The surface covered by the binder lay along one face of a helix, the loop leading into it, and a neighbouring strand, and it mixed hydrophobic side chains with charged ones. It belonged to a DUF2794 domain-containing protein from Alphaproteobacteria, and the binder was a nanobody, numbered here sequentially along its chain. All structures and outcomes below were computed, and none was verified by experiment.

Target sequence: MQTVSPTARPKPEPVMWTRRELDTILRVYGRFVAQGEWKDYAIDGLRTEAVFSIFRRHSEMPMFSVIKTPADANRQGQFKVVSVSGQILKRGHDLTQVMTVFDKKKFRVID

Starting nanobody: QVQLQESGGGLVQPGGSLRLSCAASGTTDSLYYAGWYRQAPGKERELVASIAGVGFTKYAESVEGRFTISRDNVKNTLYLQMNSLKPEDTAMYYCRDDLDNSWGQGTQVTVSS

Predicted starting complex, target first:
């Protein structure tokens, strides 16, 4: 379980969001917070992905997760939105386009 | 890398107030997405308050209404104003920069009667 090495390899850097990426997410997030739909968030950098978690209430499980997985950049795209059940709601190469999943009427509270 | 230094902890009576500071040095955009966490002995580190971008803040339920997070962009400093302190607020308080995954070394807050 433990590794002991006097010249251990540097630990892998986690995947982190950039400021521009978080600003893109927050623009959408802010609309839903203003409408009272989303209450909380978490920002995590993991070994293979960065995660922005969205919570409807002070719950232990996120309602949605916005995920960047750089290894998928050459596949179906490095960005995705995932529901609490694990279902991918939208995936793609462009974060702004992926975030448009939340423009559907079922996610919006109009006025 | 961002270097973070917390200060402002101490011993205070219940009902008292403290203001924690976290000074950032190193890179630009420090503490734009950042938060305060705390860890009491034998417990997991928990989020106390966070700030995201220019206007989004959130608080742990146990501190909402009593604590206020703020950021001074000129001084590159994150603050936590703690009012109406309770013994259960006793913990080591840590500052974190979410863009750099950086932590400070912590500042101790002790609330005892």
């Amino acid at each position: 379980m433990q590794t002991v090495s006097p010249t251990a390899r540097p630990k892998p850097e986690p995947v982190m969001w950039t400021r521009r990426e978080l600003d893109t997410i927050l623009r959408v997030y802010g609309r839903f917070v203003a409408q009272g739909e989303w209450k909380d968030y978490a920002i995590d950098g993991l070994r293979t992905e960065a995660v922005f978690s969205i919570f409807r209430r002070h719950s232990e499980m996120p309602m949605f997760s916005v995920i960047k997985t750089p290894a998928d950049a050459n596949r179906q795209g490095q960005f995705k939105v995932v529901s609490v059940s694990g279902q991918i709601l939208k995936r793609g190469h462009d974060l702004t386009q992926v975030m448009t999943v939340f423009d559907k009427k079922k996610f919006r509270v109009i006025d | 890398q961002v270097q973070l230094q917390e200060s402002g902890g101490g011993l205070v009576q219940p009902g008292g107030s403290l203001r924690l500071s976290c000074a950032a040095s190193g890179t630009t955009d420090s503490l734009y997405y950042a938060g305060w966490y705390r860890q009491a002995p034998g417990k997991e580190r928990e989020l106390v308050a966070s700030i995201a971008g220019v206007g989004f803040t959130k608080y742990a339920e146990s501190v909402e209404g009593r604590f206020t997070i703020s950021r001074d962009n000129v001084k590159n400093t994150l603050y936590l104003q703690m009012n109406s302190l309770k013994p259960e607020d006793t913990a080591m308080y840590y500052c974190r920069d979410d863009l750099d995954n950086s932590w400070g070394q912590g500042t101790q807050v002790t609330v005892s009667s």

Each step made one mutation in the working design, meaning the best design up to that point. The first was A52N, in CDR2, where the binder's alanine lay against target Y41. The A52N form was predicted to perform worse than the working design. The model could not place it reliably, perhaps because a polar amide was a poor partner for the aromatic ring, and alanine stayed.

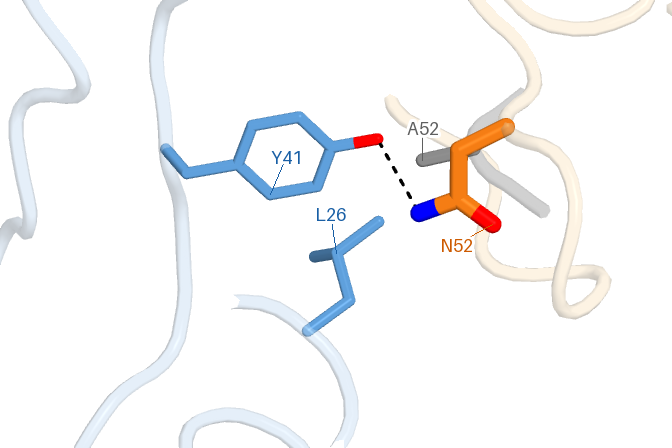
A52N beside target L26 and Y41, with the old side chain gray, the new one orange and target residues blue. In every panel, a dashed line is a polar contact in that particular model; the text goes by what most predictions agree on, which may be fewer bonds.

R96P changed a CDR3 arginine that made no consistent contact with the target. The model estimated that it diminished binding, and gave no dependable pose. Lost contacts could not explain this, but proline restricts the backbone and may have disturbed the base of the loop. Arginine was kept.

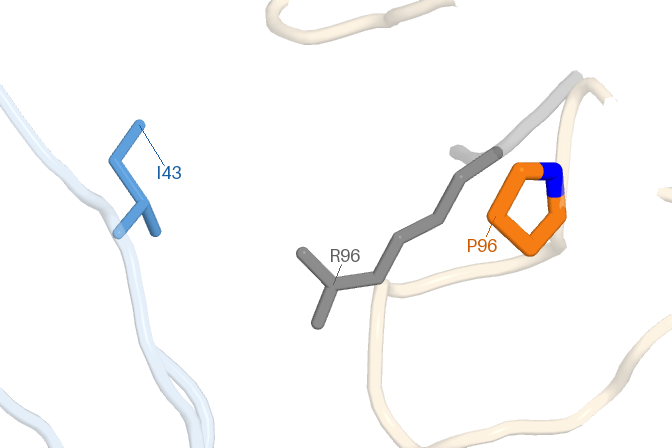
R96P, laid onto the earlier design's pose, with target I43.

Y32F removed the hydroxyl from a CDR1 tyrosine that rested on target R19. Predicted binding rose sharply. The phenylalanine lay against R19, L22, D23 and L26 of the target helix, probably because a ring without a hydroxyl was easier to bury there. Binder Y33 gave up its hydrogen bonds to D23 and its contact with L26 but reached I43, while binder F56 gained packing and a backbone hydrogen bond with Y41. The Y32F variant became the working design.

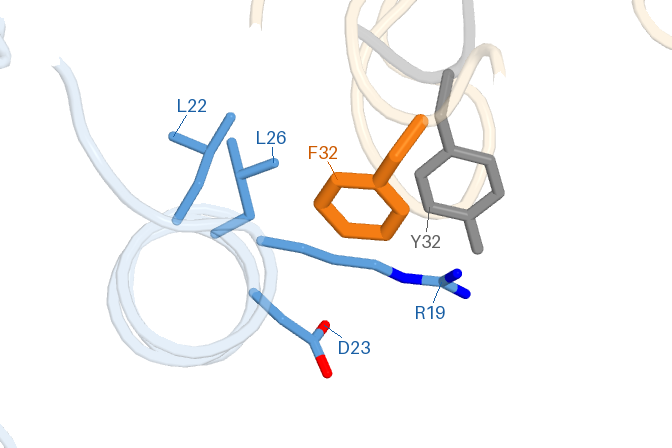
Y32F with target R19, L22, D23 and L26.

Y33S shortened the next CDR1 residue, whose ring now sat on target L22 and I43. The resulting complex was predicted to be looser than that of the working design. Serine only grazed those residues, suggesting that the ring had filled useful space. Binder S50 and A52 gained contacts with Y41, but K58 lost its salt bridge to target D40, and F56 and L99 lost some packing. Tyrosine remained.

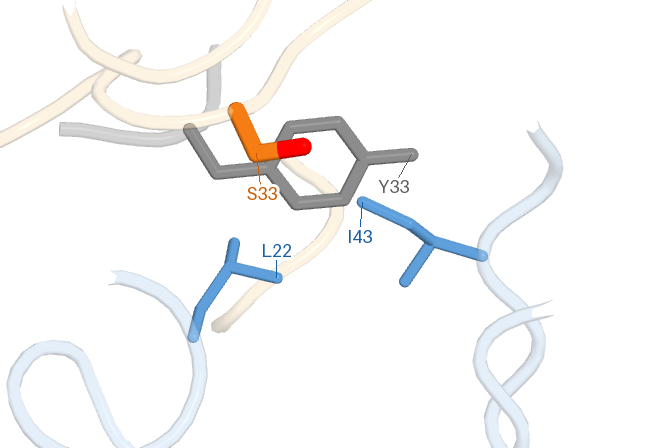
Y33S with target L22 and I43.

D29E lengthened a CDR1 aspartate that met target R19 through packing, a salt bridge and a backbone hydrogen bond. Introduced into the working design, it produced a large predicted loss in binding. Glutamate kept the salt bridge and packing but not the hydrogen bond. The extra methylene may have upset the local geometry, although the contacts hardly explained so large a loss. Aspartate stayed.

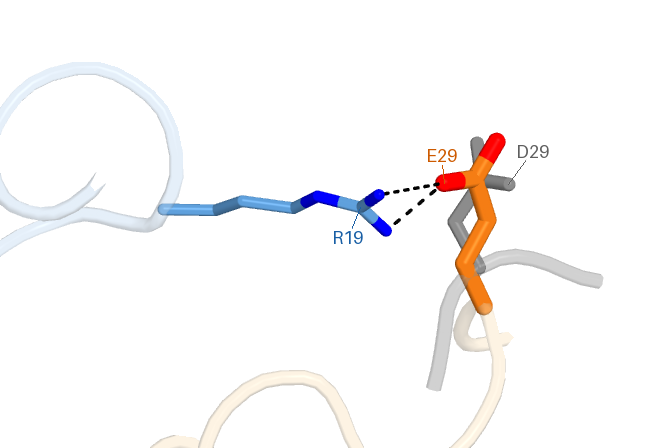
D29E with target R19.

L99V trimmed a CDR3 leucine that lay against target M16, R19 and L22. With it in place, the binder was predicted to underperform the working design. The pose shifted, and valine touched T18 and R19. Binder Y33 regained its hydrogen bonds to D23, while F32 lost L22 and D23. Valine was apparently too short to span leucine's site, and was not adopted.

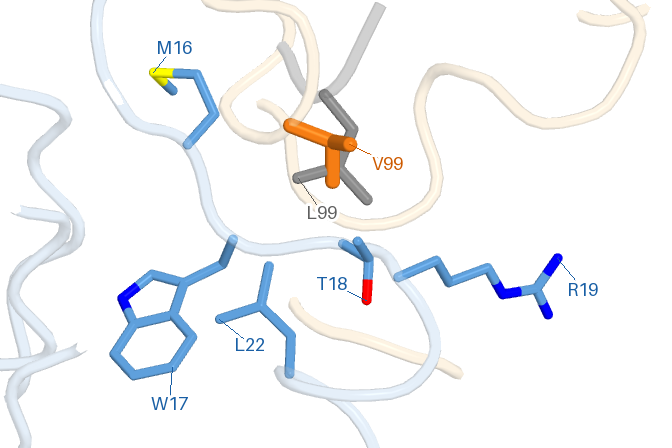
L99V with target M16, W17, T18, R19 and L22.

Y33G removed the whole side chain that covered target L22 and I43. This form was expected to perform far worse against the target, and no trustworthy pose emerged. Glycine presumably left the hydrophobic patch bare and may also have loosened CDR1, so tyrosine was retained.

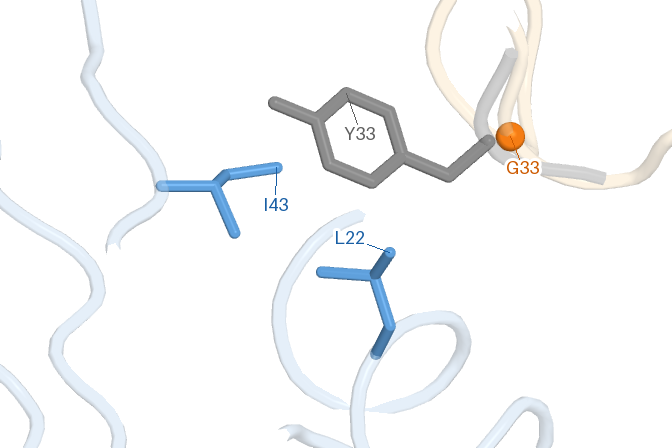
Y33G, laid onto the earlier design's pose, with target L22 and I43.

F56L replaced a CDR2 ring that contacted target L26, Y29, G30 and Y41, at a position that also made a backbone hydrogen bond with Y41. The model estimated that binding was greatly diminished, and could not settle on a complex. Leucine is also hydrophobic, but probably lacked the broad, flat face needed to bridge helix and strand. Phenylalanine stayed.

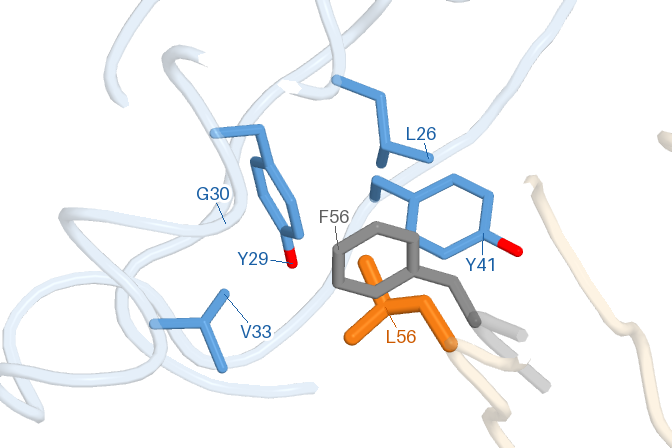
F56L with target L26, Y29, G30, V33 and Y41.

F32V put a small branched residue in place of the ring lying on target R19, L22, D23 and L26. Computed binding fell far below that of the working design. Valine reached only R19. Binder Y33 left I43 and returned to D23, and F56 lost its hold on Y41, undoing much of what had accompanied Y32F. Hydrophobicity without reach seemed insufficient, and F32 was kept.

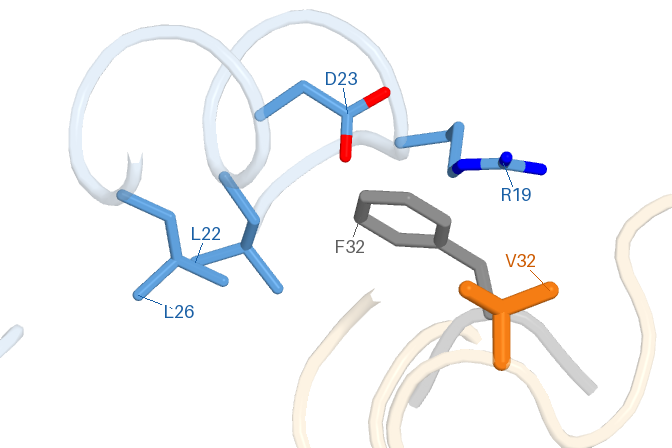
F32V with target R19, L22, D23 and L26.

D98I exchanged a CDR3 aspartate, which only brushed target M16, for a hydrophobic residue. The complex was predicted to be about as tight as before. Isoleucine likewise made only glancing contact with M16, so the position was probably too peripheral for its chemistry to matter much. The working design kept aspartate.

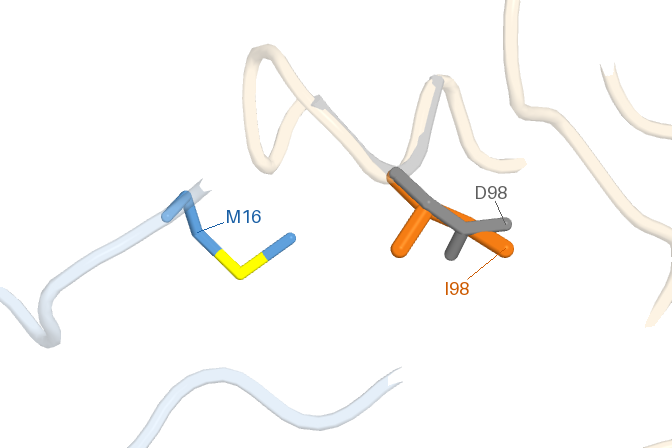
D98I with target M16.

G53A added a methyl group to a CDR2 glycine at the fringe of target L26. It produced a large loss in predicted binding, and the binder's placement became uncertain. The glycine's slight contact did not account for this. The methyl may have crowded the helix, or the loop may have needed a backbone conformation that favors glycine. G53 remained.

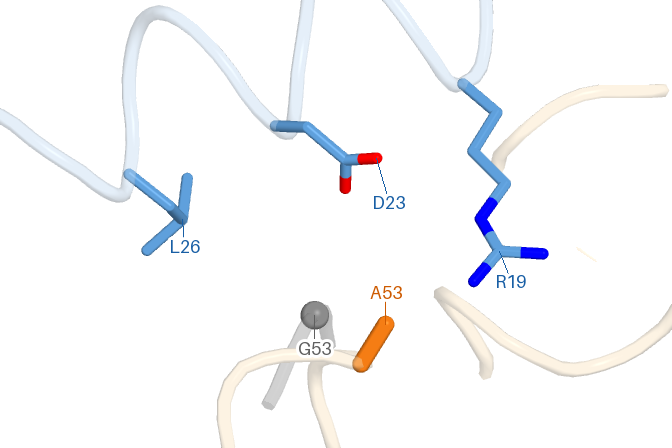
G53A with target R19, D23 and L26.

A52L enlarged the CDR2 alanine, which in the working design only skimmed target L26 and Y41. With leucine in place, the binder was predicted to fall far short of the working design, and it had no reliable pose. Leucine, like asparagine, branches at its gamma carbon and may have projected too far into a shallow space. The mutation was discarded.

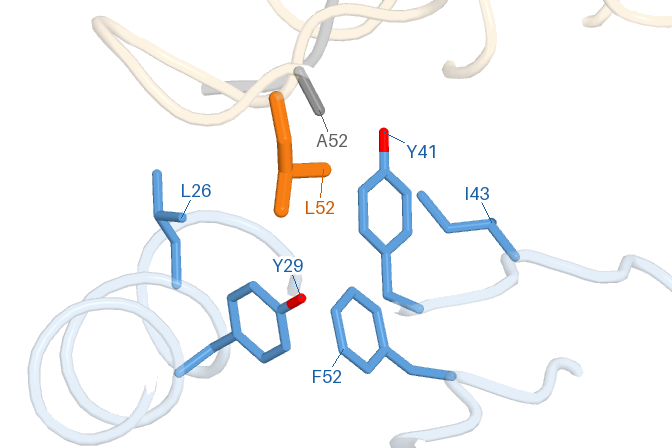
A52L with target L26, Y29, Y41, I43 and F52.

L99F put an aromatic ring where the binder's leucine met target M16, R19 and L22. This form was predicted to perform much worse than the working design, and the model found no convincing arrangement for it. Taken with L99V, the result suggested a site suited to leucine's size and shape, and leucine stayed.

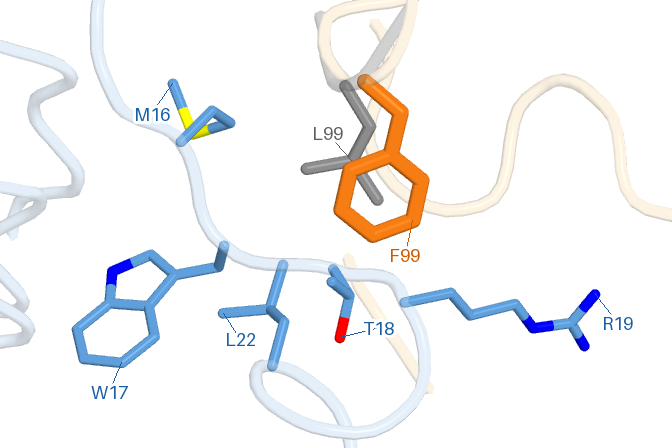
L99F, laid onto the earlier design's pose, with target M16, W17, T18, R19 and L22.

F32N substituted a polar amide for the ring covering target R19, L22, D23 and L26. The model estimated a steep drop in binding. Asparagine retained only R19. Binder Y33 picked up a hydrogen bond to D23 and packing on L26, and A52 lay against Y41, but L99 lost M16. A short polar group presumably could not cover the target's leucines, so phenylalanine was again retained.

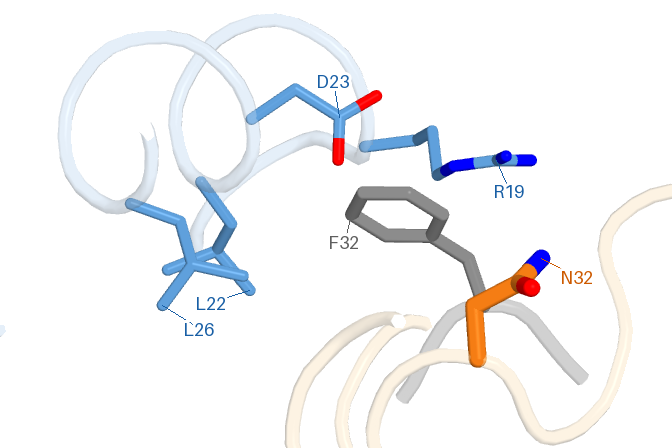
F32N with target R19, L22, D23 and L26.

Y33W enlarged the ring that rested on target L22 and I43. Predicted binding was far down against the working design, and no well-defined complex was obtained. Since serine and glycine had also fared worse, the site seemed to need bulk but to lack room for tryptophan's fused rings. Tyrosine stayed.

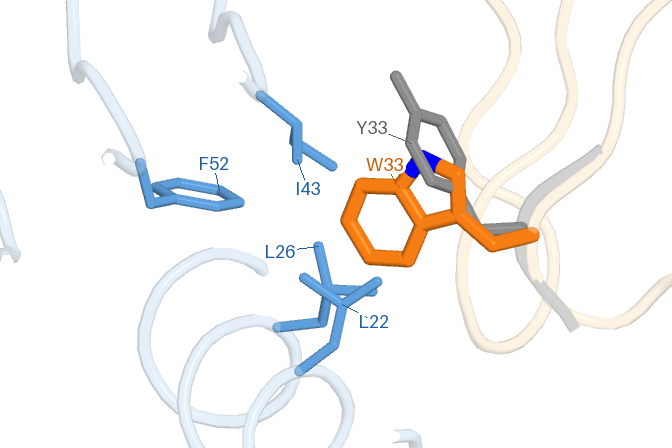
Y33W, laid onto the earlier design's pose, with target L22, L26, I43 and F52.

A52V added two methyl groups to the alanine that lightly touched target L26 and Y41. The complex was predicted to be tighter than that of the working design. Valine nestled against L22, L26, Y41 and I43, linking helix and strand. Because it branches close to the backbone, it probably filled a hollow that alanine left open, without leucine's length or asparagine's polarity. It was carried forward.

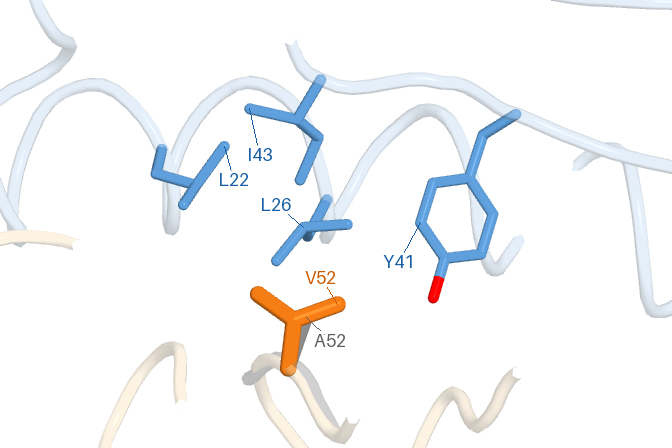
A52V with target L22, L26, Y41 and I43.

The best design overall therefore carried Y32F and A52V. It was predicted to bind far better than the starting nanobody, with moderate confidence in the modelled interface.

Final nanobody: QVQLQESGGGLVQPGGSLRLSCAASGTTDSLFYAGWYRQAPGKERELVASIVGVGFTKYAESVEGRFTISRDNVKNTLYLQMNSLKPEDTAMYYCRDDLDNSWGQGTQVTVSS

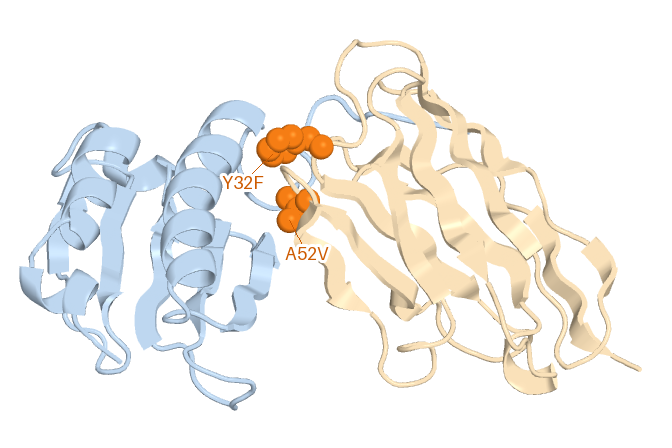
The final complex, with the target pale blue, the binder pale orange and the side chains that differ from the start as orange spheres.

The predictions favored a binder that closely covered the hydrophobic patch formed by target L22, L26, Y41 and I43. On the binder, that meant phenylalanine at 32 along the helix, tyrosine at 33 over L22 and I43, compact valine at 52, and phenylalanine at 56 between helix and strand, with leucine at 99 extending the cover to M16. Charge pairs flanked this core, binder D29 with target R19 and binder K58 with target D40, although K58 was never varied. Glycine was preferred at 53, while position 98 tolerated isoleucine without gain.

The same predictions argued against shrinking residues 32, 33, 56 or 99, against oversized side chains at 33, 52, 53 or 99, and against polar groups at 32 or 52. Glutamate at 29 and proline at 96 were also disfavored. Hydrogen bonds from binder Y33 to target D23 appeared only in designs predicted to bind less well, which suggested that well-fitted nonpolar packing mattered more on this surface.